User: The target is an Hpt domain-containing protein from a Gemmatimonadota bacterium: MTAAFIPSGQPEPEFMARIREMFVEGLPDRLARMRRGLERVEADLREGRPPAAHGVEDLFLAAHSLKGTAPSVGAVDVGWESGRLSETAEDWSPENPPDPDQLTRARSALSRVEQACEAYRSQWAAAQGPPSDSGTDTRSG

The starting binder is a nanobody: QVQLQESGGGLVQAGGSLRLSCAVSGITIFSALMYWYRQAPGKQRELVAIILDDDSADYADSAKGRFTISRDNTKNTVYLQMDNLKPEDTAVYYCNARAFGAEYWGQGTQVTVSS

Modelled complex:
């Protein structure tokens, strides 16, 4: 008898590949949002101001979203590191600014999210190269 | 306790349209991958559509061009707009959420397309 989790069949491999591709394509924007959010919080506090709500929001929401979704595409480390970042920032607000230890932890966690995303992206790129088109990687953007 | 509740199913003639809704409580769909599955009599359950947390979406080949998945984060609700329905679309349609390492299912809503 299953209580909280019901194992299900995985979607077909080609469908899962498309889902992973969509997830990977979205990572740069999410990382940039987290980075900009943390940078804004740090800048506000350096200037003696409370952190802007949108800076905290950019950091927390992007991290929280990855915490929730990354495990479903096999990005377990991305999910775990994003979870630690979101937990660090979850109570931050203009009325409850982070202290220096929290900023240090958030900066370290963001670095680990970035590393986990890069590792996942590299594994995804290697797995998607069939024998006939493991060719040149061309990026723009 | 997380609950997914589908609605909007029913009987429709071929060529018609239906919109399914999945109202979610207990988790925020903002942090979830949301899926629609269907199961026809005597067949295995199959994936129909997925929407990611950034609103990007994809579809099974049988649904492309006819079905549209969407969501409204303010109502914590996911939708499946089904157009140009065919008798082959007759099935129980299930909403599924995957978030925070867990998976949740609704009870399903019956869609019947008459020829």
């Amino acid at each position: 008898m299953t209580a909280a989790f019901i194992p299900s069949g995985q979607p077909e491999p080609e469908f899962m590949a498309r889902i992973r591709e969509m997830f990977v394509e979205g990572l740069p924007d999410r990382l940039a949002r987290m980075r900009r959010g943390l940078e804004r919080v740090e800048a506000d506090l350096r200037e003696g101001r409370p952190p802007a709500a949108h800076g905290v929001e950019d950091l927390f929401l992007a991290a929280h979203s990855l915490k929730g979704t990354a495990p479903s595409v096999g990005a377990v480390d991305v999910g775990w590191e994003s979870g630690r970042l979101s937990e660090t920032a979850e109570d931050w607000s203009p009325e409850n600014p982070p202290d220096p230890d929290q900023l240090t932890r958030a900066r370290s966690a963001l670095s680990r999210v970035e590393q986990a995303c890069e590792a996942y992206r590299s594994q995804w790129a290697a797995a998607q190269g069939p024998p006939s088109d493991s060719g040149t990687d061309t990026r723009s953007g | 306790q997380v609950q997914l509740q589908e609605s909007g199913g029913g009987l429709v003639q071929a060529g018609g349209s239906l919109r399914l809704s999945c109202a979610v409580s207990g988790i925020t769909i903002f942090s979830a991958l949301m899926y629609w599955y269907r199961q026809a009599p005597g067949k295995q359950r199959e994936l129909v559509a997925i929407i990611l947390d950034d609103d990007s979406a994809d579809y099974a080949d049988s649904a492309k061009g006819r079905f549209t998945i969407s969501r409204d984060n303010t109502k914590n609700t996911v939708y499946l707009q089904m157009d140009n329905l065919k008798p082959e679309d007759t099935a129980v349609y299930y909403c599924n959420a995957r978030a925070f390492g867990a998976e949740y299912w609704g009870q399903g809503t019956q869609v019947t397309v008459s020829s």

Where do they meet?

Reply: Mostly on the target's helices, across hydrophobic F15, I19 and M22, charged R18 and R30, and the stretch from L61 to S72, with a loop around P11 alongside. Numbering is sequential along each chain, not by an antibody scheme. All structures and binding outcomes here are computed rather than measured.

User: Binder S31, in CDR1, grazes target H64, S65, G68 and T69. Would S31K hurt the binder's grip?

Reply: Yes, predicted binding weakens greatly, and no reliable pose emerges. A long, charged lysine probably cannot fit so close to the helix.

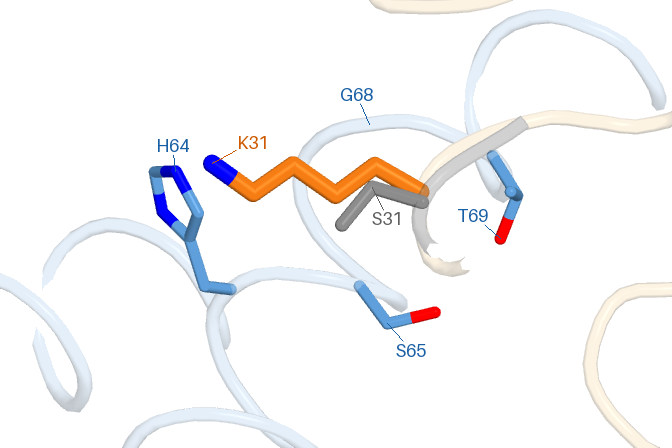
S31K beside target H64, S65, G68 and T69, with the old side chain gray, the new one orange and target residues blue. Dashes in these pictures mark polar contacts in a single prediction; only those that persist from model to model count as bonds in the text.

User: In the binder, CDR2's L52 rests on target M22, while CDR3's G101 has no consistent partner. True or false: S31K/L52I/G101L makes a weaker binder.

Reply: True, it is predicted to be weaker than the start, again without a dependable pose. Lysine is the likely culprit, given its effect alone.

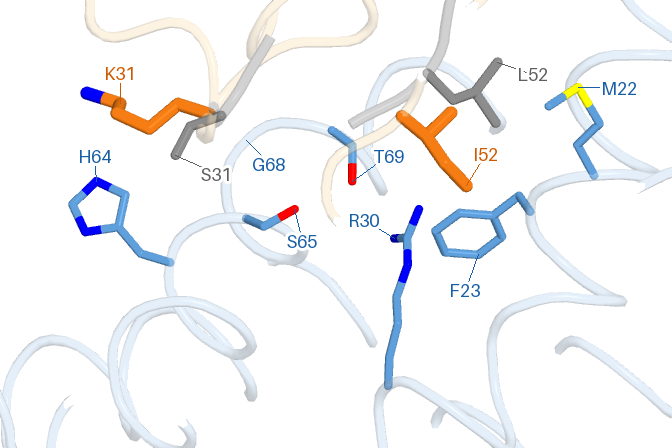
S31K and L52I with target M22, F23, R30, H64 and S65.

User: Binder R98, in CDR3, brushes target G9, Q10, P11, G68 and S72. Does R98I outperform the start?

Reply: No, it is predicted to underperform. Isoleucine settles against target S72, so the contacts do not explain the loss.

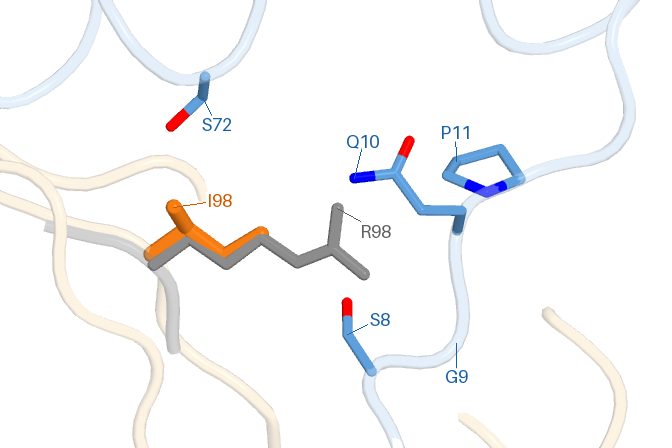
R98I with target S8, G9, Q10, P11 and S72.

User: Back to binder S31, lightly touching the target helix. Briefly: S31A and binding?

Reply: Predicted binding improves, making this the incumbent, the design that mutations now build on. Alanine nestles against target H64, suggesting that this spot suits a small nonpolar group.

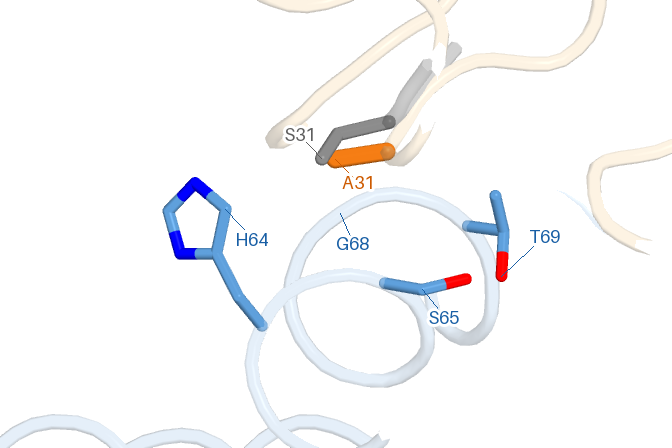
S31A with target H64, S65, G68 and T69.

User: Binder Y35, in CDR1, skims target I19, and binder D54, in CDR2, leans on target R30. Would Y35H/D54E loosen the grip?

Reply: Yes, it is expected to weaken binding. Histidine still skims target I19, glutamate only grazes target R33, and binder D53 leaves target T69. The longer acid may unsettle CDR2, though neither mutation is isolated.

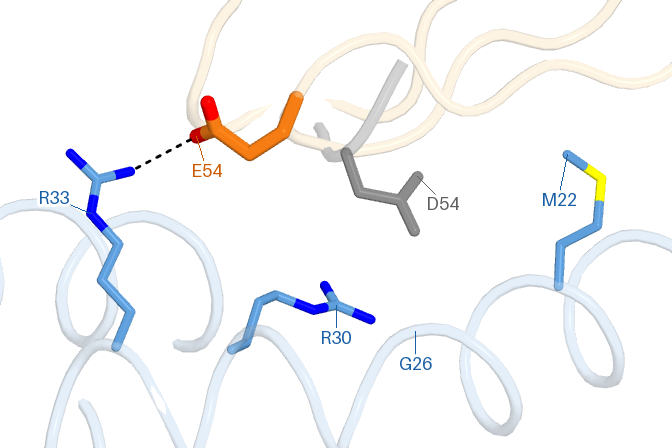
D54E with target M22, G26, R30 and R33.

User: Binder A31 touches target H64. Binder D53 forms a salt bridge with target R30, hydrogen-bonds to S65 and contacts T69. CDR3's F100 lies along target H64, K67 and G68, bonding backbone to backbone with G68. True or false: A31S/D53Y/F100T weakens binding.

Reply: True, and sharply, in the prediction. There is no trustworthy pose to inspect. Undoing the helpful alanine probably contributes, and losing the F100 ring may too, but this trial cannot apportion blame.

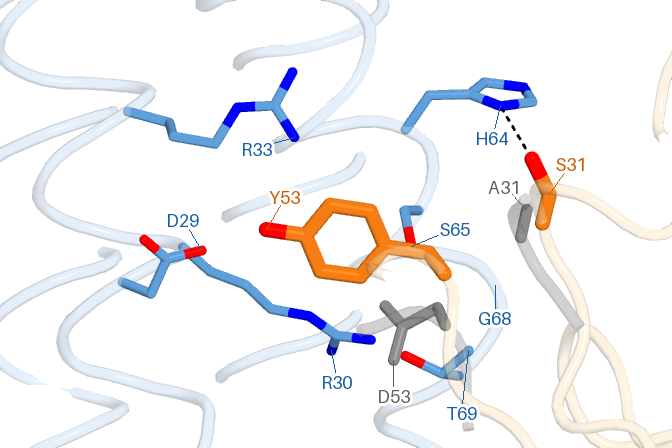
D53Y and A31S with target R30, H64, S65 and T69.

User: Binder F30, in CDR1, lies against target L61 and S65, its backbone hydrogen-bonded to the latter. Does F30Y outperform the incumbent?

Reply: Yes, it is predicted to, and it is carried forward. Tyrosine keeps those contacts and adds a hydrogen bond to target R33. Its hydroxyl plausibly gains a polar partner without disturbing the ring's fit.

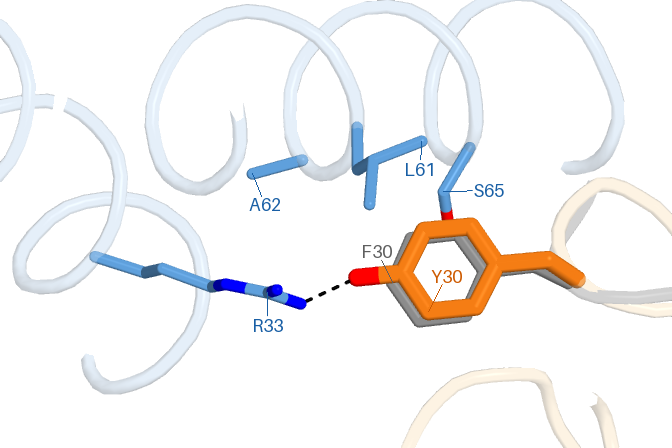
F30Y with target R33, L61, A62 and S65.

User: Binder S56, in CDR2, just reaches target M22. Briefly: S56W and binding?

Reply: It severely impairs modelled binding. Tryptophan covers target M22, E25 and G26, but binder L52, D53 and D54 lose their packing against target F23, T69 and R30, respectively. The bulky ring seems to pry its own loop away.

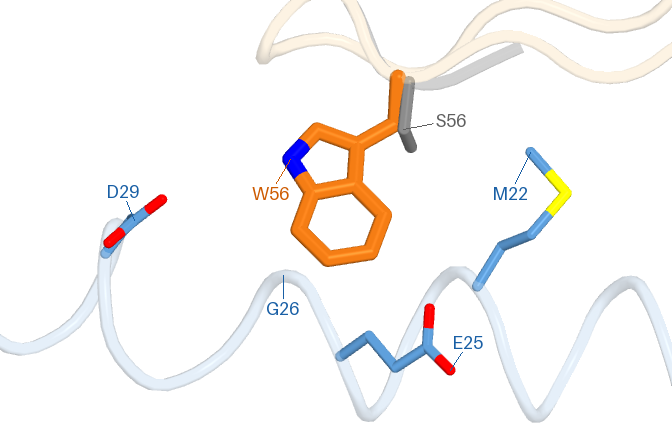
S56W with target M22, E25, G26 and D29.

User: Binder E103, in CDR3, brushes target Q10. Would E103Q hurt the grip?

Reply: No, predicted binding holds steady, and the incumbent stays. Glutamine only grazes target S8 and G9, so the charge apparently matters little in this design.

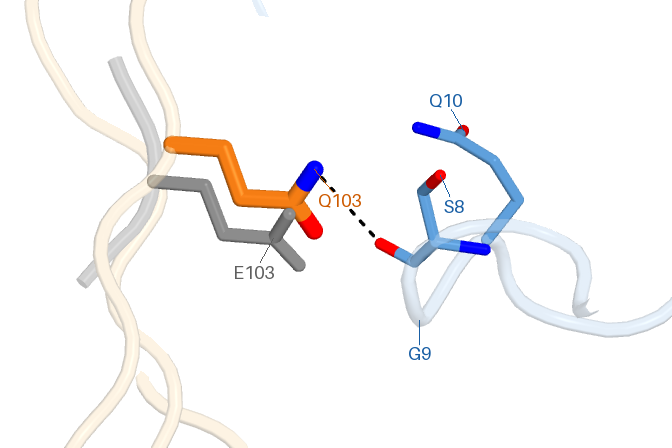
E103Q with target S8, G9 and Q10.

User: Binder D58, in CDR2, contacts target M22 and forms a salt bridge with R18. Binder R98 skims target Q10, G68 and S72. True or false: D58I/R98Q makes a weaker binder.

Reply: False, it is predicted to be stronger and becomes the incumbent. Isoleucine fits against target F15, R18, I19 and M22, while glutamine meets target F5 and P7 and hydrogen-bonds to S72. Binder Y35, S56 and E103 gain packing as L52, D53 and D54 lose some. Covering the hydrophobic patch may outweigh the salt bridge, but either mutation could drive the gain.

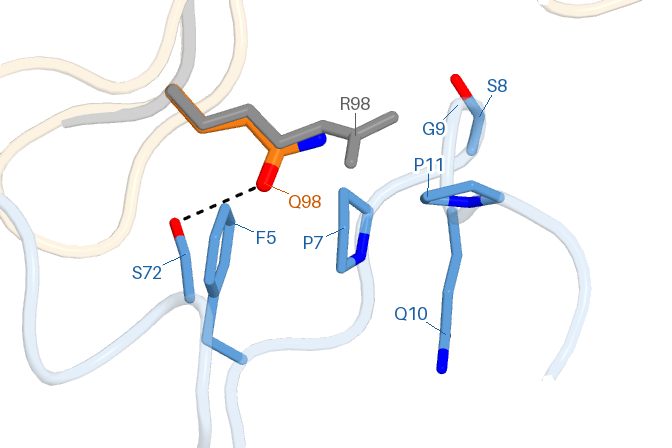
R98Q with target F5, P7, P11 and S72.

User: In CDR1, T28 has no stable contact and L33 rests on target T69 and S72. CDR3's A102 grazes target F5. Does T28G/L33F/A102R outperform the incumbent?

Reply: Yes, computed binding improves, and all three are kept. Phenylalanine retains leucine's contacts and reaches target I19, as binder L52 now does, though binder Q98 loses its hydrogen bond. Glycine remains unengaged, and arginine only grazes target F5. The ring may fill the space better, but its contribution is not isolated.

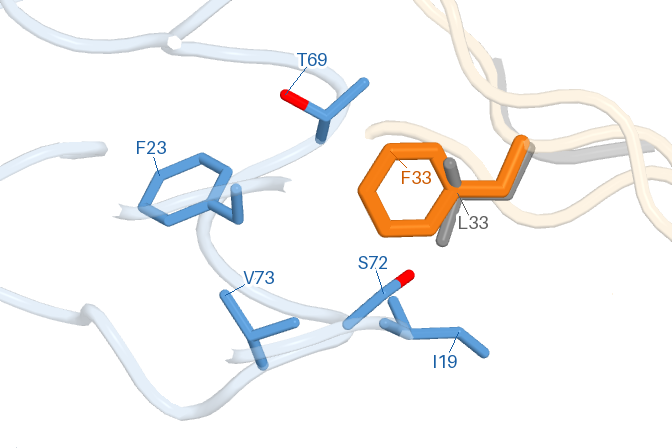
L33F with target I19, F23, T69, S72 and V73.

User: Binder Y35 now sits against target P11. Briefly: Y35F and binding?

Reply: Essentially no predicted effect, so tyrosine stays. Phenylalanine contacts target P11 and I19, while hydrogen bonds elsewhere come and go. The hydroxyl looks dispensable.

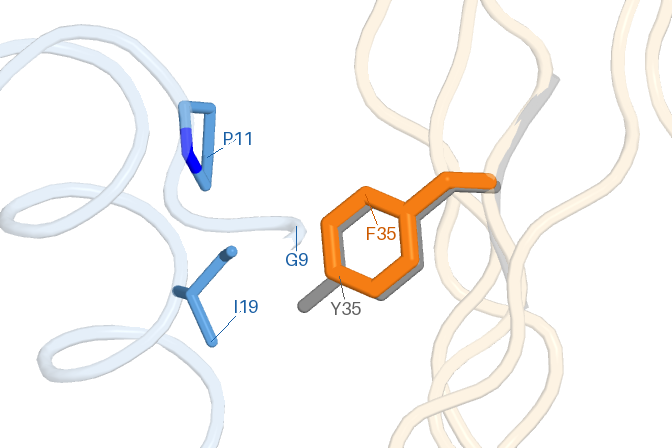
Y35F with target G9, P11 and I19.

User: With binder Y35 on target P11 and binder D54 scarcely reaching target R30, would Y35L/D54E hurt the grip?

Reply: Yes, predicted binding falls steeply. Leucine hardly reaches target P11, and glutamate finds no steady partner. Binder L52 loses its packing on target I19, and binder D53 its hold on target S65 and T69. Both trials containing D54E fare poorly, but both also shrink residue 35, so either change could be responsible.

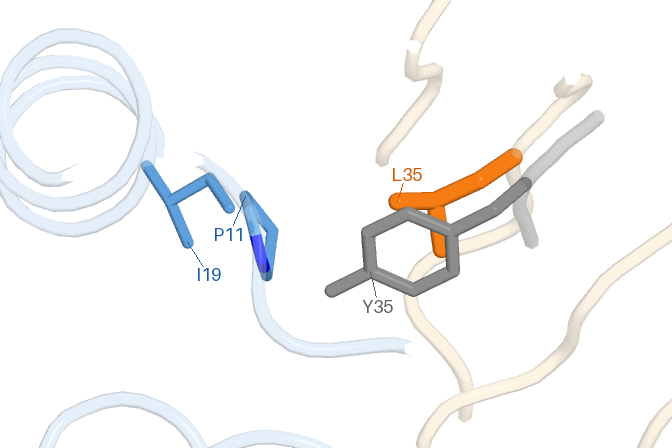
Y35L with target P11 and I19.

User: Binder L52 touches target I19 and M22, and binder F100 still lines target H64, K67 and G68. True or false: L52F/F100Y weakens binding.

Reply: True, according to the prediction. Both keep their contacts, tyrosine adds a hydrogen bond to target H64, and binder D54 forms a salt bridge with target R30. However, binder K64 approaches the like-charged target R18, and other contacts with target S8 and M22 disappear. Larger rings may shift the binder unfavorably.

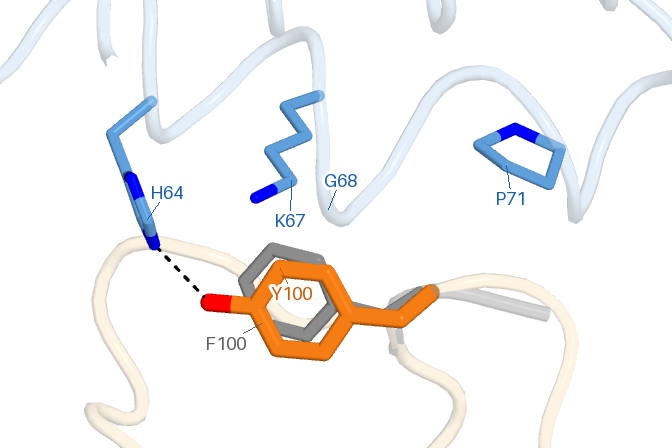
F100Y with target H64, K67, G68 and P71.

User: Binder S56 now rests on target M22. Does S56T outperform the incumbent?

Reply: No, they are predicted to perform alike, so serine stays. Threonine touches target M22 while binder I58 loses that contact, perhaps an even trade.

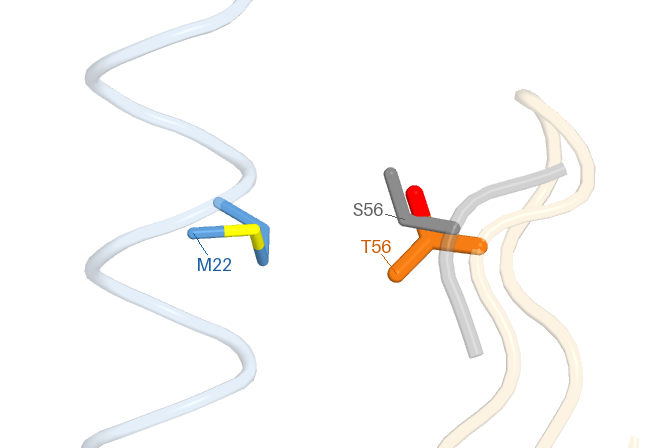
S56T with target M22.

User: Binder L52 meets target I19 and M22, and binder D53 holds target R30, S65 and T69. Briefly: L52F/D53T and binding?

Reply: It impairs predicted binding. Phenylalanine keeps the same partners, threonine manages only a hydrogen bond to target R30, and binder S56 and Q98 lose packing. Both trials containing L52F lose ground, which casts suspicion on it without isolating it.

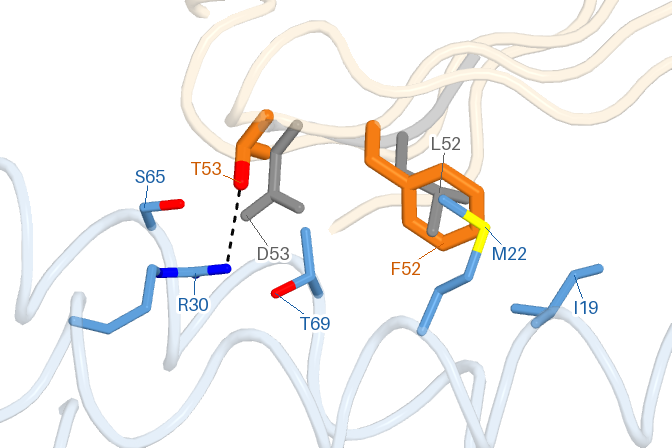
D53T and L52F with target I19, M22, R30, S65 and T69.

User: Binder D53 has that salt bridge to target R30, plus its contacts with S65 and T69. Would D53Y alone hurt the grip?

Reply: No, binding is expected to hold steady, and the incumbent stays. Tyrosine hydrogen-bonds to target R30 and lies against it and T69, with some packing reshuffled nearby. The ring may compensate for the lost charge pairing, so the salt bridge appears replaceable.

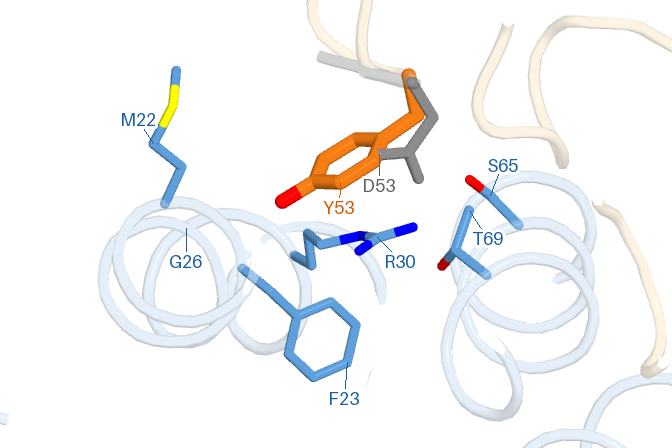
D53Y with target M22, F23, R30, S65 and T69.

User: Which design is best overall?

Reply: The one carrying T28G/F30Y/S31A/L33F/D58I/R98Q/A102R, predicted to bind far better than the start, with a confidently modelled interface: QVQLQESGGGLVQAGGSLRLSCAVSGIGIYAAFMYWYRQAPGKQRELVAIILDDDSAIYADSAKGRFTISRDNTKNTVYLQMDNLKPEDTAVYYCNAQAFGREYWGQGTQVTVSS

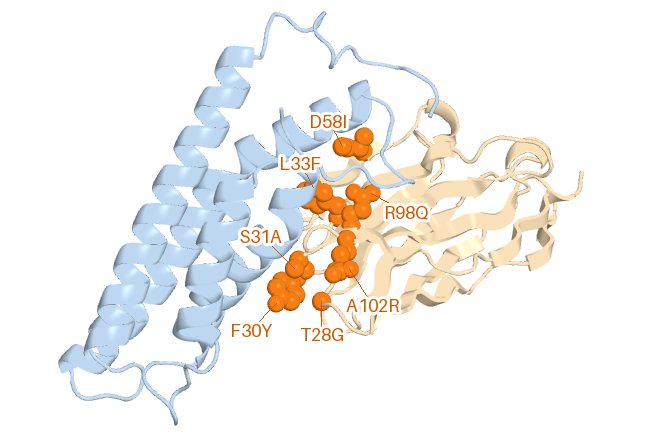
The final complex, with the target pale blue, the binder pale orange and side chains that differ from the start as orange spheres.

User: What does this target want from a binder?

Reply: Along the target helix from L61 to S72, the predictions favor tyrosine at binder position 30 and a small alanine at 31. Each helps alone, although the tyrosine's bond to target R33 is absent from the final model. Binder F100 lays its ring on that helix and bonds to its backbone.

The target's F15, I19 and M22 patch appears to suit hydrophobic side chains, supplied by binder F33, L47, I50, L52 and I58. Target R30 accepts aspartate or tyrosine at binder position 53, and target P11 accepts tyrosine or phenylalanine at 35. Binder Y37, R45, Q98, E103 and W105 hold the target loop from F5 to G9 through packing and hydrogen bonds.

The predictions disfavor lysine at binder position 31, tryptophan at 56 and isoleucine at 98. L52F, D54E and smaller residues at 35 are suspect, though seen only in combinations. A new contact is no guarantee of better predicted binding, especially when added bulk displaces its neighbors.